# Swapping side chains in a nanobody against a DUF4219 protein

A glutamate sits in a loop between helices of our target, a DUF4219 domain-containing protein from Pentapetalae. Acidic neighbours lead up to it, and the helix beyond offers a mix of charged and uncharged side chains. The structures and outcomes below all come from computer prediction, with no experimental check.

Target sequence: MATGNTQTTIPKLFKDNYDHWCIQMRALLGAQDAMDMVEDGYEESTSKQTEATMTDTRRKIIQSDRKKDCKAKSILYQGPDEATFEIIAPLKTSKEVWETLHKTYRGVDKVEGIRL

Starting nanobody: EVQLVESGGGLVQTGDSLRLSCAASGSAVSRNSLAWFRQAPGKQRELVARVFPSGRTSYADFAKVRFTISRDTAKQTVYLQMSSLRPEDTAVYYCAVLTPDDIYWGQGTQVTVSS

Predicted starting complex, target first:
Amino acid sequence: MATGNTQTTIPKLFKDNYDHWCIQMRALLGAQDAMDMVEDGYEESTSKQTEATMTDTRRKIIQSDRKKDCKAKSILYQGPDEATFEIIAPLKTSKEVWETLHKTYRGVDKVEGIRL
Amino acid sequence: EVQLVESGGGLVQTGDSLRLSCAASGSAVSRNSLAWFRQAPGKQRELVARVFPSGRTSYADFAKVRFTISRDTAKQTVYLQMSSLRPEDTAVYYCAVLTPDDIYWGQGTQVTVSS
């Protein structure tokens, strides 16, 4: 059976390779035009009430942003193990996923007295 | 409260360049994307270009080569530099702030490109 799948091999995330994983993942997301969504995010709605009242033009923009964000999330989800996936799965955006992975593997304990 | 005032539109010929400016004020401006949209007669308003709070930009496919969005934070101004203009670029151009709630619009500035 011939495969038409051209997906790159996704680097796997372990507890001791986070720095190397990040370098590889930034390159992959950049090649997919997805790294800007991961770093910058988008103006996601803050409530169901806001969602119900937004204009059609705003809705089109946020739906387009969500589609791009889902692409980035689908790539990010493939790195972590099951335990780490359970931590990130409830998060809404790829930016939150990326930032939470950083906190999990580097951020909280790197400089204990600095929390911003 | 957001206020957006566009300027720089006008009548130009095919091949000309034109720079649109938008004075953007309000507490939401620095924390959200600023964007240019356009609306040709009888058509839906469409995104042209967007600049994120980080300074990163994105463009509609038709704009990627010929248009550049930029933001001057000190002047609270966003620009759209348009080059190699074509009659198909004729539209009202709107400055916008994209917020979690909705899009906030300026009044628009007309750009007309003659053959």

Numbering is sequential along each chain, not by an antibody scheme. The binder's CDR1 loop meets target Glu43, CDR2 covers the acidic stretch around target Asp40, and CDR3 and the framework lie against the helix carrying target Thr57, Arg58 and Ile61. Every swap is made in the current lead, the best binder so far, and judged against it.

## Arg50Tyr/Phe52Asn

Would Arg50Tyr/Phe52Asn, both in CDR2, leave binding unaffected?

Result: No, predicted binding drops sharply. In the lead, Arg50 forms salt bridges with target Glu43 and Asp65, and Phe52 rests against target Asp40. The mutant cannot be placed reliably. Losing a positive charge between two acids may hurt, but the swaps cannot be judged separately.

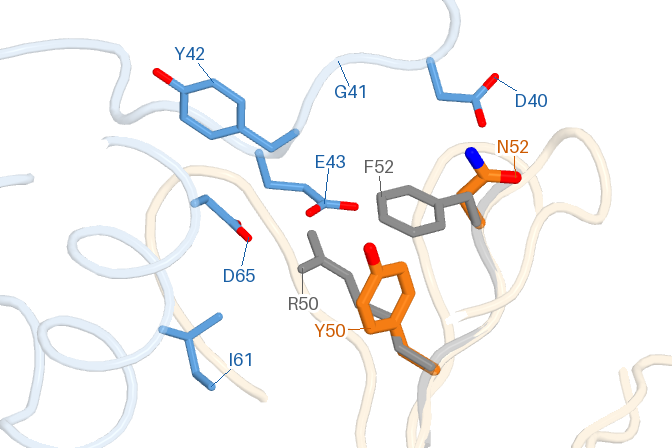
Arg50Tyr/Phe52Asn laid onto the earlier pose near target Asp40, Glu43 and Asp65, with old side chains gray, new ones orange and target residues blue. Throughout, dashed lines are the polar contacts of just the one model drawn; the description keeps to bonds found in a majority of the models.

## Ser33Gln

How does Ser33Gln, in CDR1, compare with the current lead?

Result: It is predicted to underperform badly. The binder's Ser33 hydrogen-bonds to target Glu43 through both backbone and side chain. Glutamine can also donate hydrogen bonds, yet no dependable pose emerges, perhaps because it is too long.

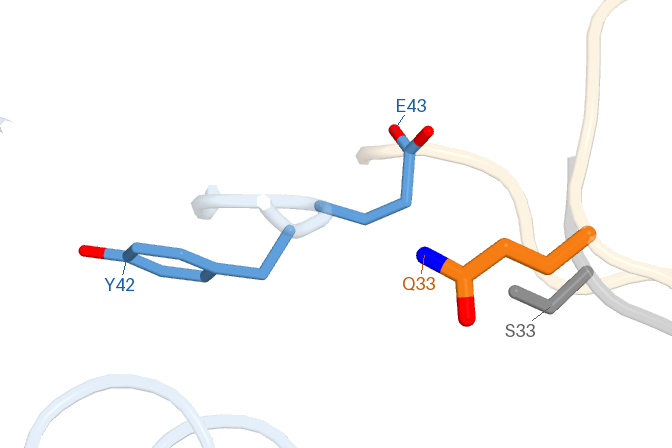
Ser33Gln beside target Tyr42 and Glu43.

## Ser33Arg

True or false: Ser33Arg strengthens binding?

Result: False; modelled binding gets much weaker. Arginine could in principle replace serine's hydrogen bonds to target Glu43 with a salt bridge, but the pose is again uncertain. Both longer side chains fare poorly, suggesting that space matters more here than charge.

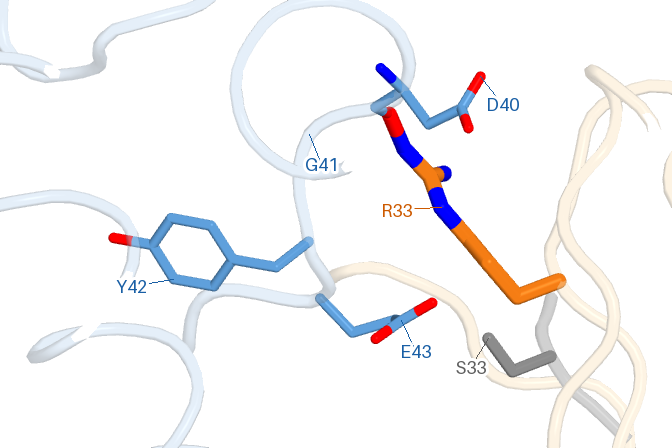
Ser33Arg with target Asp40 through Glu43.

## Ile103Arg

Does Ile103Arg, in CDR3, compromise binding?

Result: Yes, severely, according to the prediction. The binder's Ile103 lies against target Thr57 and Arg58, while the mutant has no trustworthy placement. A positive charge replacing a hydrophobic group probably sits poorly near target Arg58 and Lys60.

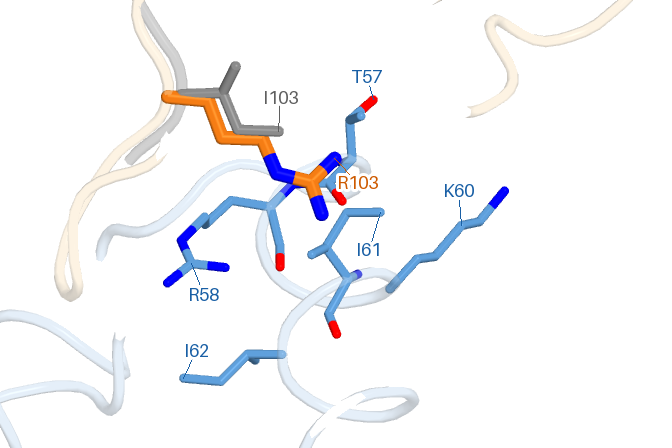
Ile103Arg laid onto the earlier pose near target Thr57, Arg58, Lys60 and Ile61.

## Asn32Tyr/Thr99Val

Would you expect Asn32Tyr/Thr99Val, in CDR1 and CDR3, to make a better or a worse binder?

Result: A better one in the prediction, and it becomes the current lead. The binder's Asn32 only grazes target Glu43, whereas tyrosine lays its broad ring against it. Valine, shaped like threonine but without the hydroxyl, keeps the backbone hydrogen bond to target Arg58.

The binder also gains hydrogen bonds from Asp101 to target Ser45 and Thr46, and from its Asp102 backbone to target Arg58, though its Arg56 and Pro100 lose some packing. Either swap, or both, could be responsible.

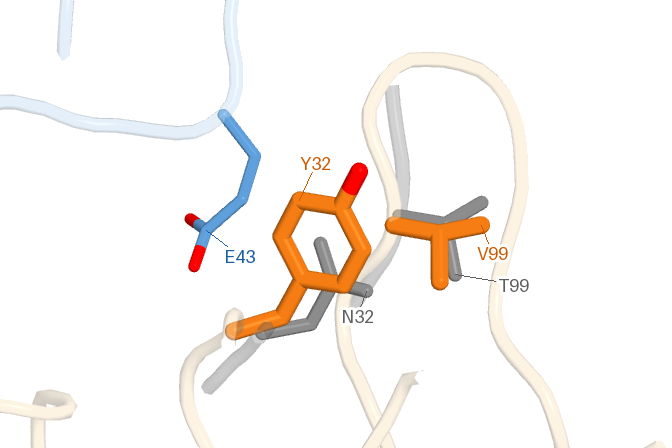
Asn32Tyr/Thr99Val with target Glu43.

## Arg56Ile

Is it true that Arg56Ile, in CDR2, would leave binding unchanged?

Result: No, computed binding falls. The binder's Arg56 touches target Asp36 and forms a salt bridge with target Glu39. Isoleucine keeps only the first contact, and binder Asp101 loses its bond to target Ser45. In this lead, nothing appears to repay the lost charge pair.

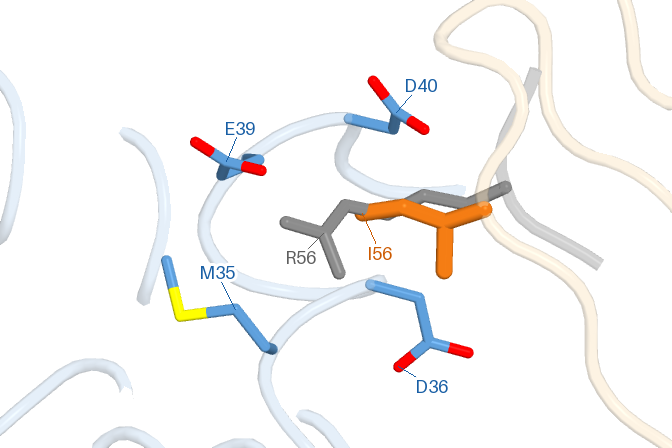
Arg56Ile near target Met35, Asp36, Glu39 and Asp40.

## Ile103Val

How would you rate Ile103Val against the current lead?

Result: It is expected to underperform. One carbon shorter, valine still touches target Arg58 but misses Thr57. Hydrogen bonds from binder Gln44, Asp101 and Asp102 also disappear, so this small trim may loosen the surrounding interface.

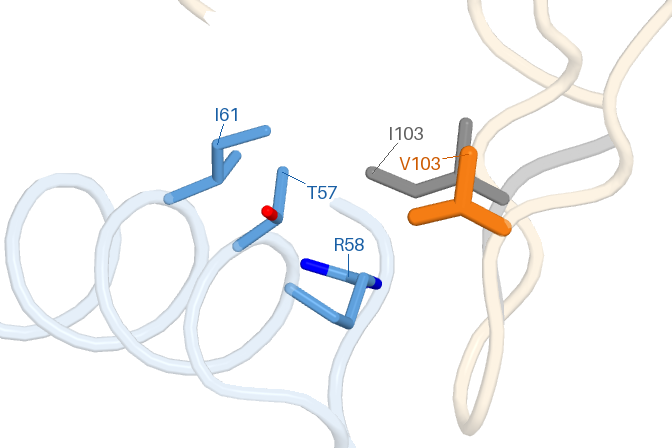
Ile103Val beside target Thr57, Arg58 and Ile61.

## Ile103Tyr

True or false: Ile103Tyr improves binding?

Result: False; predicted binding weakens. Tyrosine also keeps target Arg58 and loses Thr57. Binder Arg56 gains a salt bridge with target Asp36, but CDR3 gives up contacts with target Ser45, Thr46 and Arg58. A flat ring seems a poor substitute for isoleucine's branched shape.

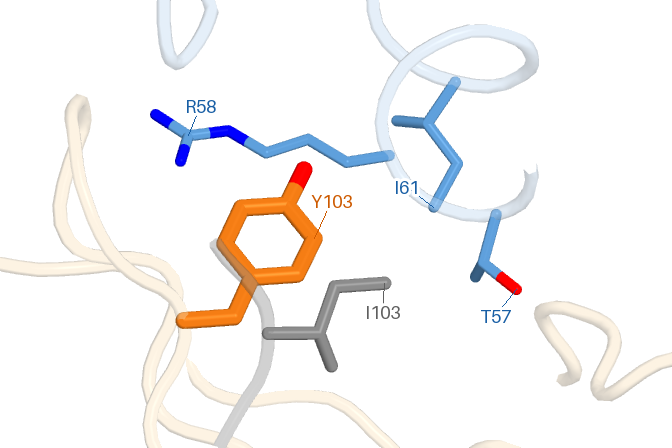
Ile103Tyr beside target Thr57, Arg58 and Ile61.

## Arg56Tyr/Pro100Arg

Does Arg56Tyr/Pro100Arg, in CDR2 and CDR3, impair binding?

Result: Yes, modelled binding suffers. Tyr56 trades the salt bridge with target Glu39 for a hydrogen bond and lies across target Met35, Asp36 and Glu39. Arg100 gives up proline's packing against target Thr46 and bonds to the target's Glu44 backbone. Meanwhile, binder Ser33 and Arg50 both let go of target Glu43. Neither swap can be singled out as the cause.

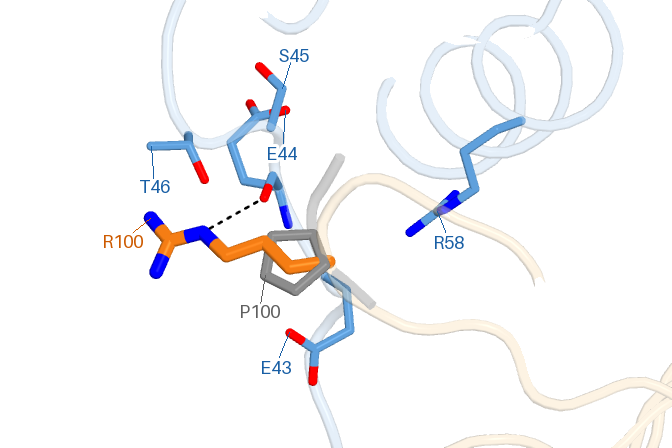
Pro100Arg with target Glu43 through Thr46 and Arg58.

## Phe52Gly

Can you judge whether Phe52Gly makes a better or a worse binder?

Result: A better predicted binder, which takes over as the current lead. The binder's Phe52 lies against target Met37 and Asp40, while glycine hardly reaches Asp40. Its neighbours step in: binder Pro53 settles against that aspartate, and Ser54 adds a backbone hydrogen bond to it. Removing the ring probably lets CDR2 sit closer.

At target Glu43, binder Pro100 regains contact, while Ser33 and Arg50 lose their bonds, which therefore look dispensable in this arrangement.

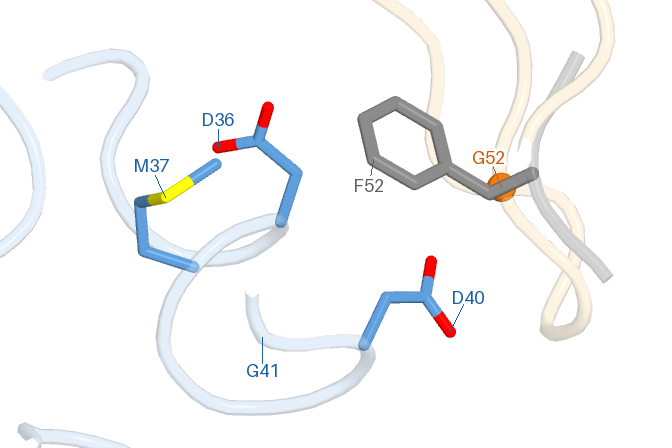
Phe52Gly near target Asp36, Met37, Asp40 and Gly41.

## Ser58Asp/Val99Ile

Would binding be unaffected by Ser58Asp/Val99Ile, in CDR2 and CDR3?

Result: No, it is predicted to fall steeply. The binder's Ser58 only brushes target Asp36 and Lys68. Aspartate pairs with that lysine but also approaches target Asp65, a like charge. Ile99 keeps the backbone bond to target Arg58, yet binder Tyr32, Leu47 and Pro53 lose their packing. Repulsion, added bulk or both could be responsible.

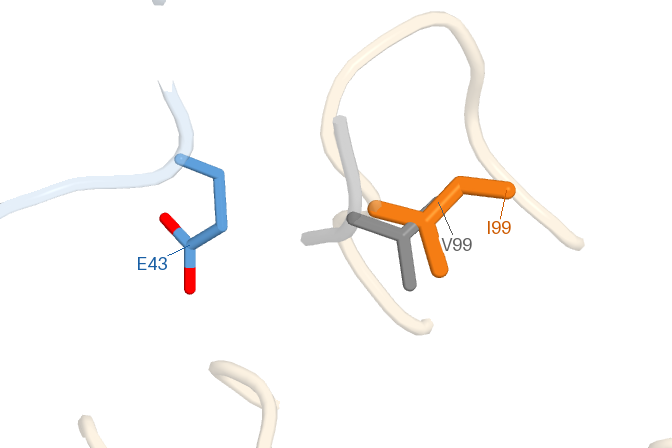
Val99Ile with target Glu43.

## Asp102Tyr

How does Asp102Tyr, in CDR3, measure up to the current lead?

Result: It probably matches it in predicted binding, and the lead stays. Both residues hydrogen-bond to target Arg58 through the backbone, which may explain why such different side chains serve about equally well.

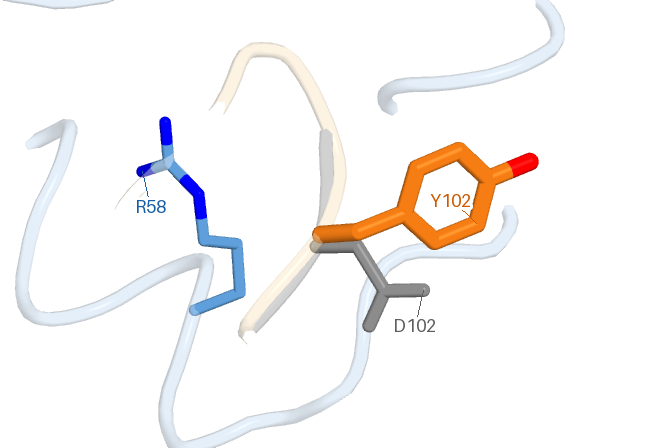
Asp102Tyr beside target Arg58.

## Gly52Gln/Ser54Ile

True or false: Gly52Gln/Ser54Ile, both in CDR2, tightens binding?

Result: False; computed binding is far weaker. Gln52 reaches the backbone of target Gly41, but Ile54 merely touches target Asp40, where serine made backbone and side-chain hydrogen bonds. Binder Tyr32 and Leu47 lose packing, and Arg50 comes near the like-charged target Lys68. Together, the larger residues may spoil the loop's close fit.

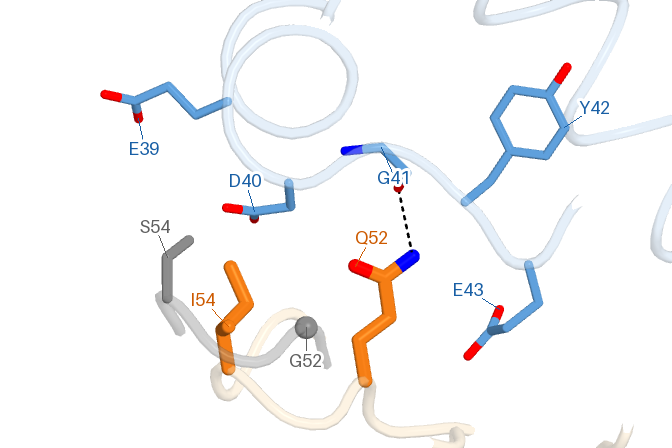
Gly52Gln/Ser54Ile with target Glu39 through Glu43.

## Tyr32Ser/Gly52Ala

Does Tyr32Ser/Gly52Ala, in CDR1 and CDR2, compromise binding?

Result: Yes, heavily, in the model. Ser32 scarcely reaches target Glu43, which tyrosine covers. Ala52 gains contact with target Asp40, but binder Pro53 loses its packing there and Ser54 its backbone bond. Even a methyl group may hold CDR2 away, although the missing ring could matter as much.

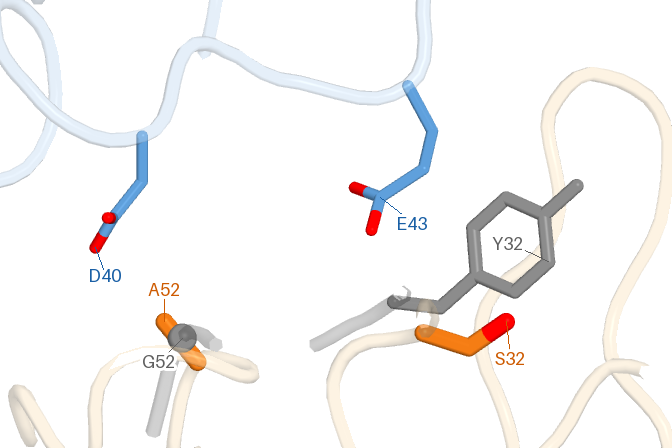
Tyr32Ser/Gly52Ala with target Asp40 and Glu43.

## Asp101Asn/Asp102Asn

What is your verdict on Asp101Asn/Asp102Asn in CDR3: a better or a worse binder?

Result: A worse one, by prediction. The binder's Asp101 hydrogen-bonds to target Thr46 and Thr50 and touches Ser45 and Met54. Asparagine keeps the Thr46 bonds but loses the Thr50 bond and both of those other contacts. Asn102 retains its backbone bond to target Arg58. Since position 102 tolerates tyrosine, position 101 is the likelier cause, its carboxylate being a stronger hydrogen-bond acceptor than an amide.

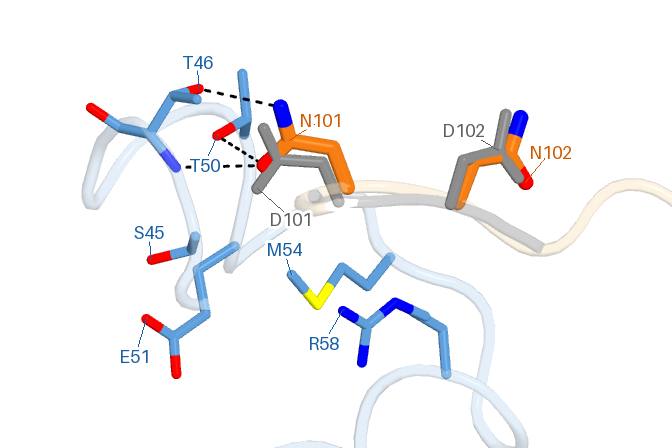
Asp101Asn/Asp102Asn near target Ser45, Thr46, Thr50, Met54 and Arg58.

## Val99Gln

Is it true that Val99Gln would make no difference to binding?

Result: No, a large drop is predicted. The backbone bond to target Arg58 survives, but binder Pro100 leaves target Glu43, and Asp101 loses part of its hold on target Thr46. Binder Ser33 and Arg50 regain their bonds to that glutamate without rescuing the mutant. A compact residue at position 99 may help position the rest of CDR3.

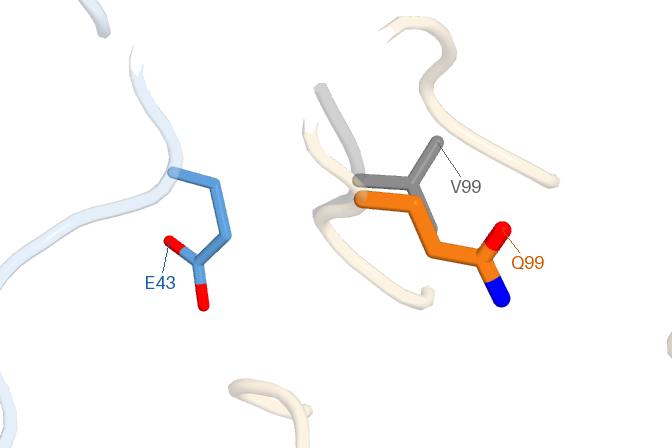
Val99Gln with target Glu43.

## Arg56Ile with Gly52 in place

How does Arg56Ile fare against the current lead, which now carries Gly52?

Result: It is predicted to outperform it and becomes the current lead. Here the binder's Arg56 touches target Met35 and Asp36 and pairs with Glu39, but also lies near the positive target Arg26. Isoleucine removes that like-charge encounter and nestles against target Met35, Asp36 and Glu39.

The same swap lowers predicted binding with Phe52 present. Glycine apparently reseats the loop so that hydrophobic packing is worth more than the salt bridge.

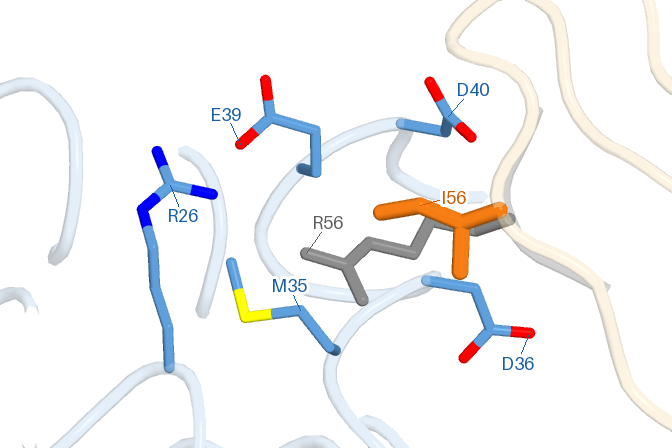
Arg56Ile near target Arg26, Met35, Asp36 and Glu39.

## Ile103Ser

True or false: Ile103Ser strengthens binding?

Result: False; expected binding gets weaker. Small, polar serine loses target Thr57 and only skims Arg58, although binder Asp101 gains contact with target Ser45. Like the other replacements here, it seems unable to cover the helix as isoleucine does.

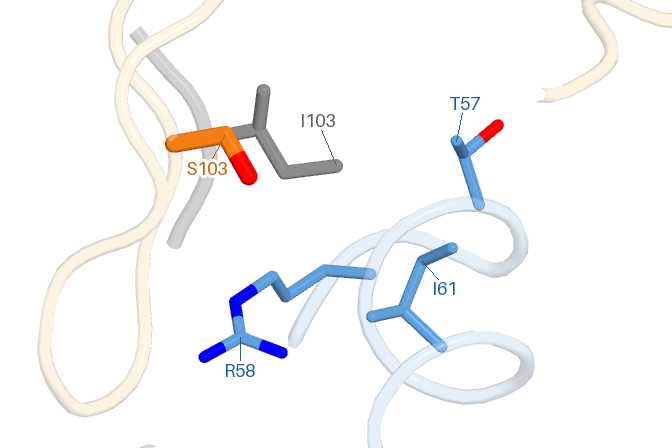
Ile103Ser beside target Thr57, Arg58 and Ile61.

## What this target wants from a binder

The best design carries Asn32Tyr/Phe52Gly/Arg56Ile/Thr99Val. It is predicted to bind far better than the starting nanobody, with a confidently modelled interface.

Final sequence: EVQLVESGGGLVQTGDSLRLSCAASGSAVSRYSLAWFRQAPGKQRELVARVGPSGITSYADFAKVRFTISRDTAKQTVYLQMSSLRPEDTAVYYCAVLVPDDIYWGQGTQVTVSS

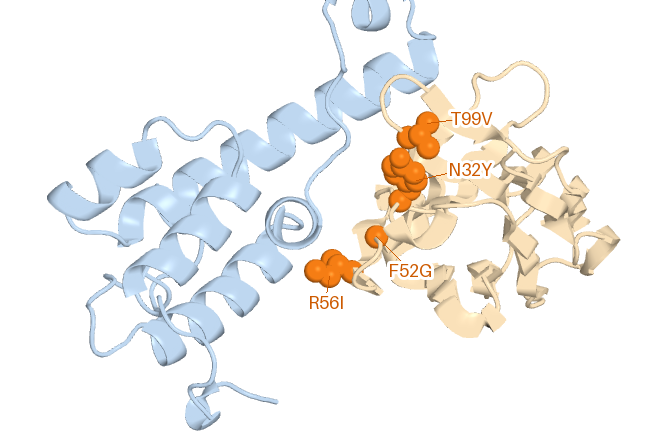
The whole final complex, with the target pale blue, the binder pale orange and side chains that differ from the start as orange spheres.

Along the target's helix, the predictions favor isoleucine at binder position 103, covering target Thr57 and Arg58. Binder Asp101 supplies a carboxylate to target Thr46 and Thr50, while positions 99 and 102 bond to target Arg58 through their backbones. Compact valine suits 99, whereas 102 accepts tyrosine. The framework adds contacts never tested by a swap: Phe37, Leu47 and Trp105 cover target Thr57 and Ile61, Gln44 bonds to target Lys60, and Lys64 pairs with target Asp33.

At the acidic stretch, the predictions favor close fit over added positive charge. Glycine at binder position 52 appears to let Pro53 and Ser54 engage target Asp40, and with it in place, isoleucine suits position 56. Binder Arg50 keeps its salt bridge with target Asp65, while Tyr32 and Pro100 rest against target Glu43, though tyrosine's contribution is never isolated.

The predictions argue against long side chains at binder position 33, glutamine at 99, and any of the tested replacements for Ile103. Paired swaps also suggest caution about enlarging Gly52 or Ser54, neutralizing Asp101, or placing an acid near target Asp65. Because the favored residue can depend on its neighbours, a rejected swap deserves another look once its loop has changed.